# Fitting a helical minibinder to a polyketide cyclase

How does a small protein grip a surface that offers almost nothing but hydrocarbon? This site, on a polyketide cyclase from Gammaproteobacteria, is made mostly of leucine, phenylalanine and proline. With few polar side chains to pair with, a binder must cover greasy bumps and hollows closely without crowding them.

Target sequence: MEFNEKIVIKALPENIYPFYSQVSEWKNWDPDVVYSSIEGDFTQGATGTLKPQKGPEAKIVFTEVTHNKSFTTITKLPFCTITFVHLLEQVGADTEVTHAVNFTGFLSPLFGQLIGKQIKRTLPNTMQGLKKAVEMYNDEQAA

Starting binder, 67 residues: MTPREELIAIYEKAYDEVLNESGTDDPLEKLIEILERFEKYVENGDFSDDIIAEVLIELTKDFVEEL

Folding the sequences together gives this model.
């Protein structure tokens, strides 16, 4: 099971990336996050936790972190891995933001039905939450 | 006992343990706990991935239908 959402945010990648790197603050812009944390620096190999609005608390592992560009996490379930990709691509003065979700492993059809449908339903709200938070912050700085 | 019968017994053991020990009523959390125990029990590699897959598909059908 694989899906993504894209949105254009009126900000440069360097003005969006801090919203990703401040992991404990994700609940402030992502309506699906109850709480989240990271152990240590926002870098490849870090571990953390995330509690979604619906479903159990999950351990997350940061498998890729690229400053001002992207980060990727995985959550391991029995016989299934969920991969979350976050990509910032500059387009002029704006940024095209992609959040992609991929279920792999033998039980990916099972967990795609049980978990993936809910994530797919809420992902557009996550994208809008990020856009609103970033653009509101940028407007305040310009004022 | 065939490999299939062994895997079913392992799943039933994990299922019974979670029913007796779990503090949650959430069906998804229970299923994850059951499957985590099952994975640990079969981790030694005595079973092929194909037979594990076949057994798990059959045993988890009811959770998909209920959810």
């Amino acid at each position: 099971m694989e899906f993504n959402e894209k949105i254009v945010i009126k900000a440069l990648p360097e003005n969006i990336y801090p919203f990703y790197s401040q992991v404990s603050e994700w609940k402030n812009w992502d309506p699906d996050v109850v709480y989240s944390s990271i152990e240590g620096d926002f870098t490849q190999g870090a571990t953390g936790t995330l509690k979604p609005q619906k479903g159990p608390e999950a351990k997350i592992v940061f498998t890729e972190v690229t400053h001002n560009k992207s980060f990727t996490t995985i959550t391991k379930l029995p016989f299934c891995t969920i991969t979350f990709v976050h990509l910032l691509e500059q387009v002029g003065a704006d940024t095209e933001v992609t959040h992609a979700v991929n279920f792999t492993g033998f039980l990916s059809p099972l967990f795609g039905q049980l978990i993936g449908k809910q994530i797919k339903r809420t992902l557009p709200n996550t994208m809008q939450g990020l856009k609103k938070a970033v653009e509101m912050y940028n407007d305040e700085q310009a004022a | 006992m065939t490999p299939r019968e062994e895997l079913i017994a392992i799943y039933e053991k994990a299922y019974d343990e979670v029913l007796n020990e779990s503090g949650t009523d959430d069906p998804l959390e229970k299923l994850i706990e059951i499957l985590e125990r099952f994975e640990k029990y079969v981790e030694n590699g005595d079973f092929s991935d194909d037979i594990i897959a076949e057994v798990l598909i059959e045993l988890t059908k009811d959770f998909v239908e209920e959810l």

The site comprises the target's loop residues G55, P56, P78, F79, F106 and L107, strand residue L77, and a helical stretch bearing P109, L110, F111, Q113, L114 and I115. The binder faces it with helices 2 and 3.

All structures here are computed, and every verdict on binding is a prediction drawn from the modelled interface, not a measurement. Each candidate is built on the running best and compared with it.

## The binder face opposite target P78 and F79

Q: What do E36->D and E39->Y do together on binder helix 2?

A: The pair is predicted to be very damaging. E36 rests against target P78, which the shorter D36 hardly reaches. Y39 lies against target F79, as E39 does. Pairing aromatic rings sounds attractive, but it brings no new partner here, and either substitution could be responsible for the loss.

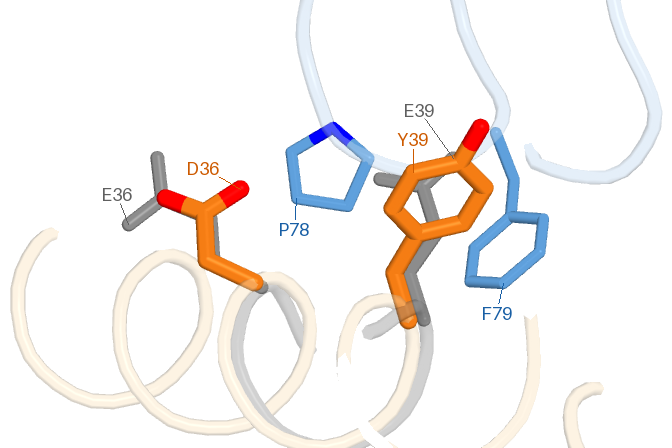
Binder E39->Y and E36->D beside target P78 and F79, with old side chains gray, new ones orange and target residues blue. Only one of the repeated predictions is pictured each time, with dashes for its possible hydrogen bonds; the discussion ignores those that don't recur across predictions.

Q: How does L56->F fare on binder helix 3?

A: It gives a poorer predicted binder. The ring meets the same target residues as the leucine, F79 and L107. Binder E39 gains a hydrogen bond to the F79 backbone, but binder L35 loses touch with L107. The extra bulk may disturb its neighbours' packing.

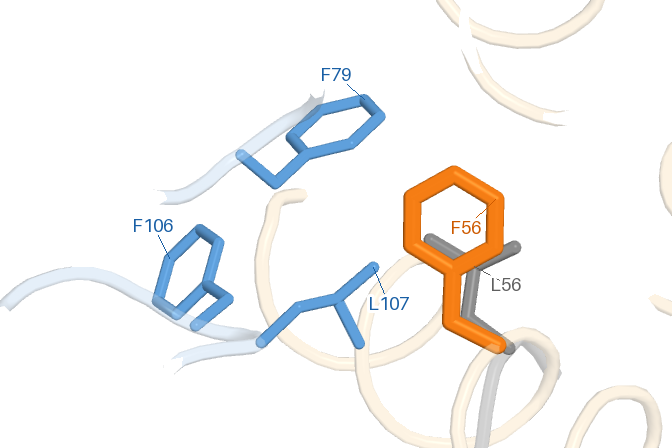
Binder L56->F with target F79, F106 and L107.

Q: What about L35->F on helix 2 combined with L56->Y?

A: The modelled interface deteriorates sharply. Binder L35 normally sits among target P78, L107 and F111, and shares L107 with L56. The candidate has no reliable bound arrangement, so its contacts cannot be read. Two rings may overfill this region.

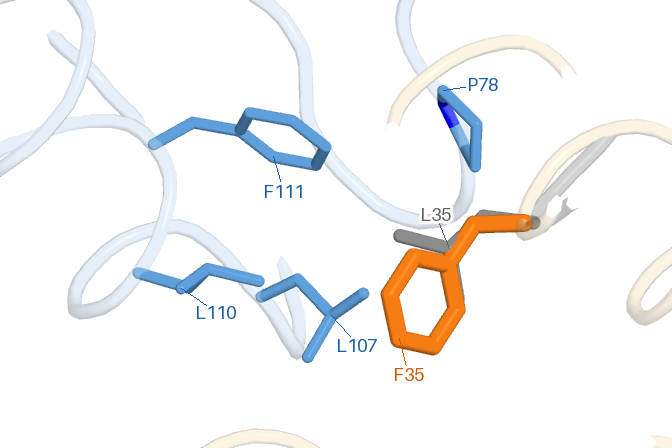
Binder L35->F with target P78, L107, L110 and F111.

Q: Suppose one helix 2 residue shrinks while another grows, with I32->V and L35->W?

A: This is predicted to weaken binding greatly. Both original residues lean on target F111, and the model cannot place the altered binder with confidence. Removing a carbon at 32 may make too little room for an indole at 35, though the two effects are not separated.

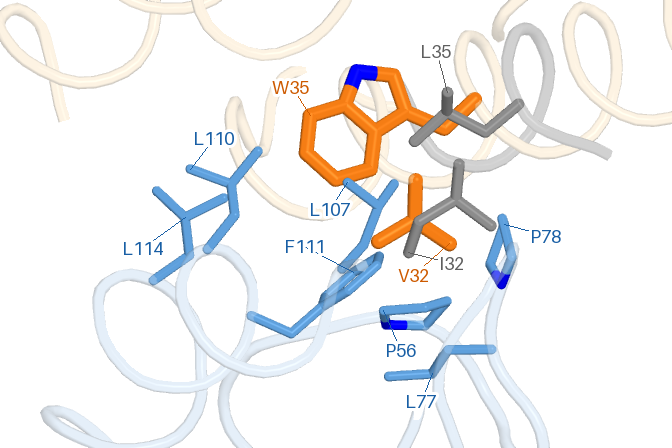
Binder L35->W and I32->V near target P78, L107 and F111.

## Around the perimeter of the patch

Q: What follows from L28->F, near the start of helix 2?

A: The substitution is predicted to be damaging. F28 keeps the leucine's contacts with target L114 and I115 and also reaches F111. Touching more residues need not mean fitting better, and a flat ring may suit this spot less well than a branched chain.

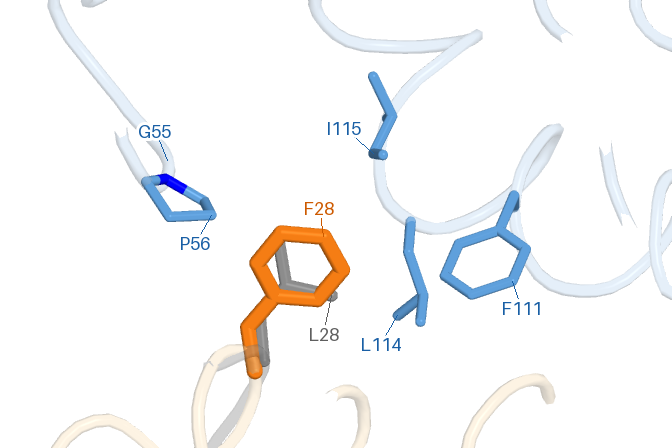
Binder L28->F with target P56, F111, L114 and I115.

Q: What happens with E39->M alone?

A: The result is a far poorer predicted binder. E39 lies against target F79, whereas the methionine version yields no trustworthy complex. Both tyrosine and methionine remove the carboxylate, so glutamate's combination of a nonpolar stem and a charged tip may matter here. The starting design remains the running best.

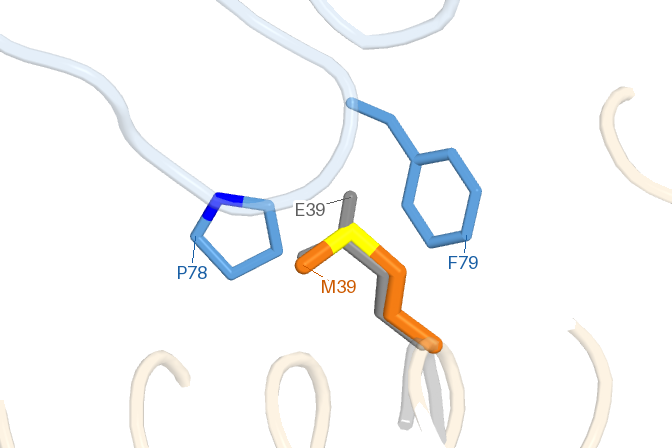
Binder E39->M beside target P78 and F79.

Q: Does it matter if the binder's last residue becomes its isomer, L67->I?

A: The modelled interface improves. Either side chain touches target L114, and binder L35 loses its contact with L107, so the contacts offer no clear explanation. Branching nearer the backbone may simply fit better. I67 is carried forward in the running best.

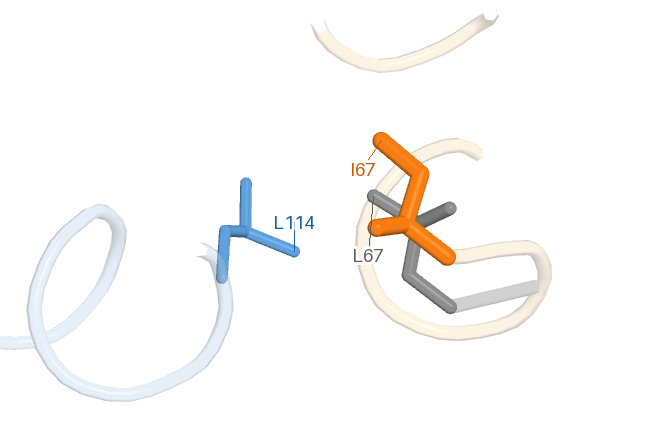
Binder L67->I beside target L114.

Q: What is the effect of A53->K on helix 3?

A: It is predicted to be tolerated, with essentially no change. Alanine sits against target F106, while lysine only grazes it. Binder I52 also loses F106, but L35 regains L107, and these shifts may offset each other. The running best keeps A53.

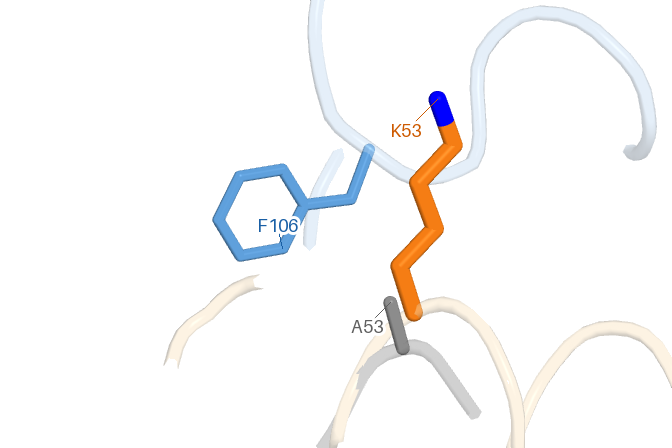
Binder A53->K beside target F106.

Q: And if helix 2 gives up two negative charges through E29->S and E36->K?

A: Predicted binding stays about level. The short S29 scarcely reaches target P56, which E29 leans on, while K36 takes over the contact with P78, presumably through its methylene chain. Neither glutamate appears essential, and neither substitution is kept.

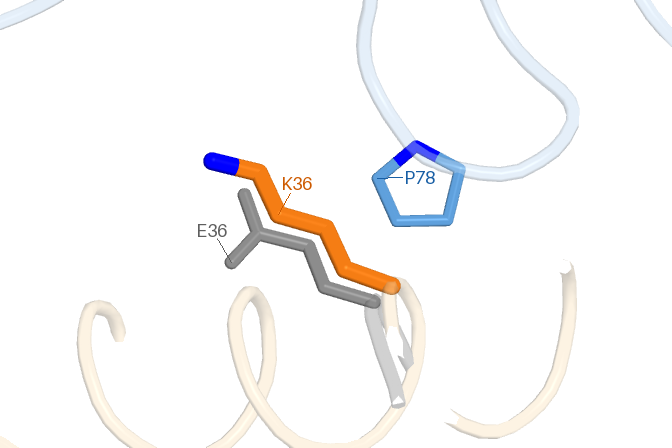
Binder E36->K beside target P78.

## Helix 3 and the loop leading into it

Q: What comes of E36->S on helix 2 together with I52->K on helix 3?

A: The pair is predicted to strengthen binding greatly. S36 only brushes target P78. Binder I52 touches both F79 and F106, whereas K52 keeps just F106, so added contact does not explain the gain. Lysine can lay its stem on a ring while its charge stays in water, which may suit this edge, but neither substitution is tested alone. Both enter the running best.

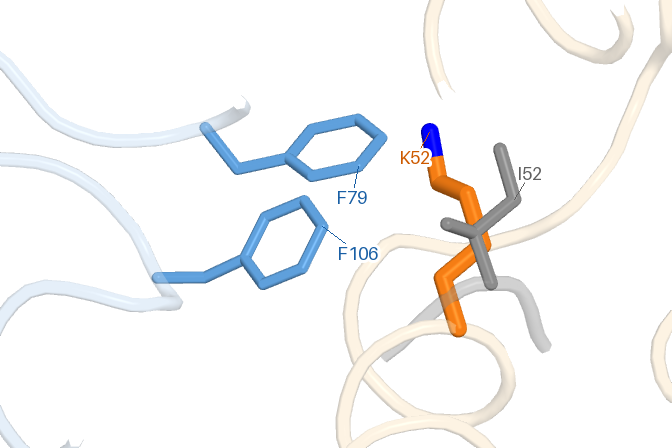
Binder I52->K with target F79 and F106.

Q: How do G45->L, in the loop before helix 3, and I57->M, within that helix, turn out?

A: They make a better predicted binder. Position 45 has no lasting contact with the target before or after. I57 has none either, but the longer, flexible M57 reaches target L107 and L110, and binder T60 regains contact with L110. Covering those leucines is a plausible cause, although L45 could contribute through the binder's own fold. Both are carried forward.

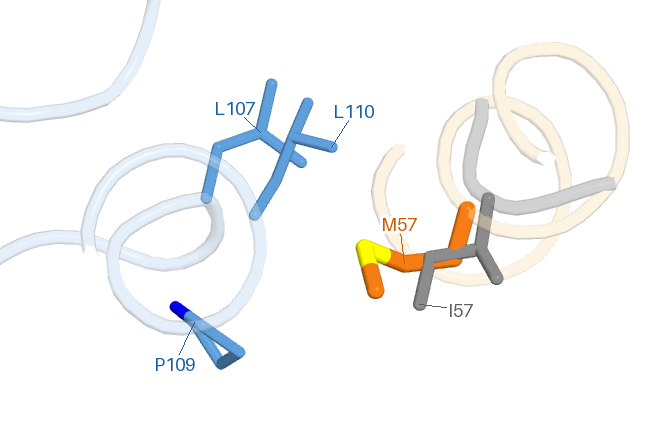
Binder I57->M with target L107, P109 and L110.

Q: What does A53->K do on this running best?

A: The modelled interface is about as good as before. This time lysine lies against target F106, just as alanine does. The added length and charge bring no evident benefit, so A53 stays.

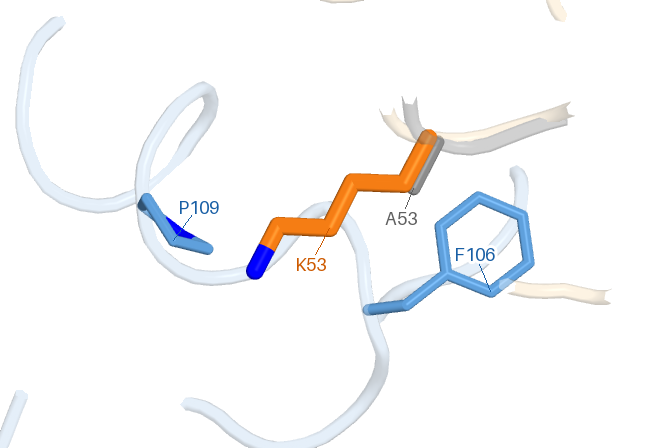
Binder A53->K with target F106 and P109.

Q: What about S48->T in the binder's connecting loop?

A: It is predicted to be tolerated, with no real gain or loss. Neither residue holds a contact with the target, and threonine preserves the hydroxyl while adding only a methyl. The running best retains S48.

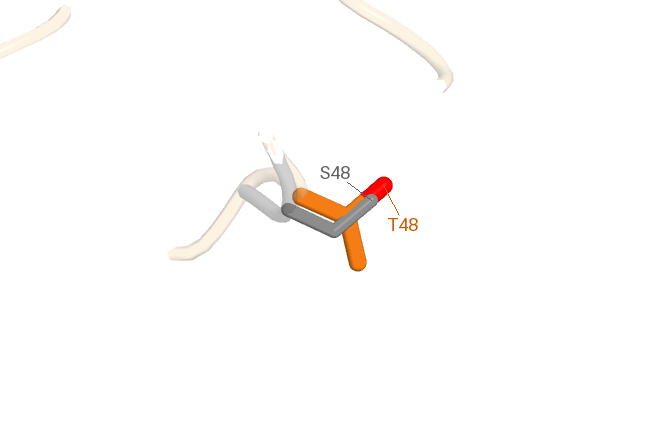
Binder S48->T, with no target residue near enough to be drawn.

## The paired faces of helices 2 and 3

Q: What do L31->M and L35->I do on helix 2?

A: Together they are predicted to weaken binding. Position 31 only skims target L114 in either form. I35 keeps P78 and picks up F79 and L107, but gives up F111, while binder T60 loses L110. Leucine's particular shape may matter at 35, although every replacement there comes with a second substitution.

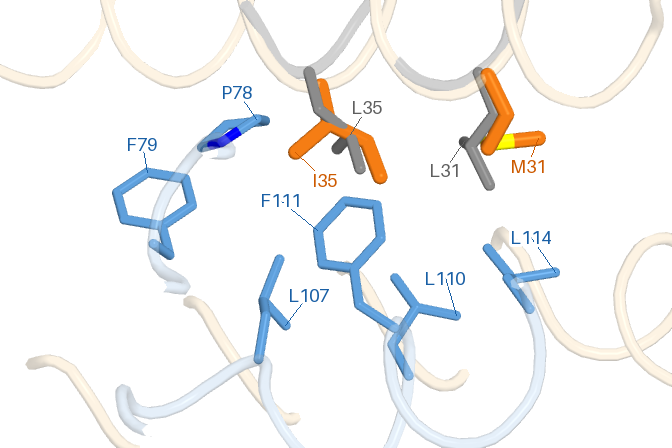
Binder L35->I and L31->M among target P78, F79, L107, F111 and L114.

Q: What if K40->D on helix 2 accompanies A53->K?

A: The candidate is neither a better nor a poorer predicted binder. Position 40 stays clear of the target with either charge, and K53 again rests on target F106. Both sites seem permissive, and the running best is unchanged.

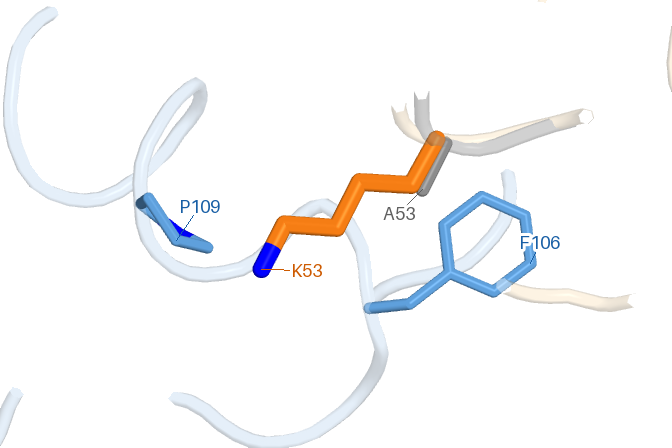
Binder A53->K near target F106 and P109.

Q: How does helix 3 respond to L56->V and T60->I?

A: The modelled interface deteriorates. The shorter V56 keeps target L107 but loses F79, and I60 touches L110 as threonine does. Binder I32 gains P78 and V42 gains F79, while L28 loses I115 and V64 loses L114. This suggests a shift away from the target's helix, though neither substitution can be blamed alone. The candidate is set aside.

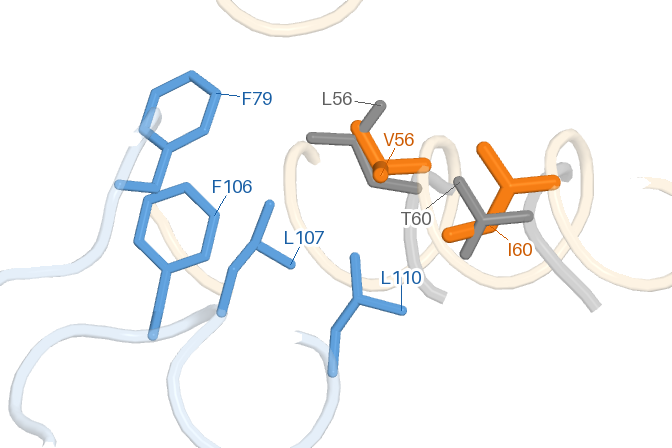
Binder L56->V and T60->I with target F79, F106, L107 and L110.

## What this target asks of a binder

The best design overall carries E36->S, G45->L, I52->K, I57->M and L67->I. It is a far better predicted binder than the start, and its interface is modelled with confidence.

Final binder: MTPREELIAIYEKAYDEVLNESGTDDPLEKLIEILSRFEKYVENLDFSDDIKAEVLMELTKDFVEEI

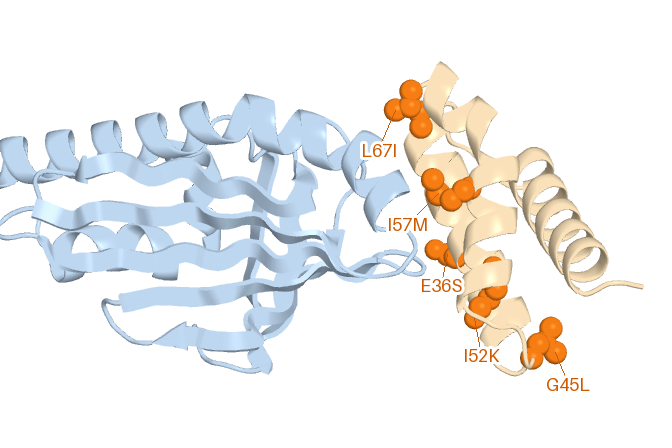
The final complex, with the target pale blue, the binder pale orange and side chains that differ from the start as orange spheres.

The predictions favor a core of medium-sized aliphatic side chains. On binder helix 2, L28 covers target P56, L114 and I115, I32 covers P56, L77 and F111, and L35 covers P78 and F111. On helix 3, L56 bridges target F79 and L107, M57 reaches L107 and L110, and T60 also meets L110. Binder V64 and I67 flank target L114, with isoleucine preferred over leucine at the terminus.

At the rim, the predictions favor keeping polar character. Binder E39 belongs beside F38 against target F79, while D49 and K52 join A53 around target F106. K52 is favored in combination with a small S36, and M57 in combination with L45. Binder positions 29, 40, 48 and 53 appear tolerant of the changes tried.

The models argue against aromatic rings at binder positions 28 and 56 and against a hydrophobic replacement for E39. On the weaker evidence of paired substitutions, they also discourage replacing L35 or shortening L56. On this greasy site, predicted binding seems to depend more on the shape and reach of a side chain than on added bulk.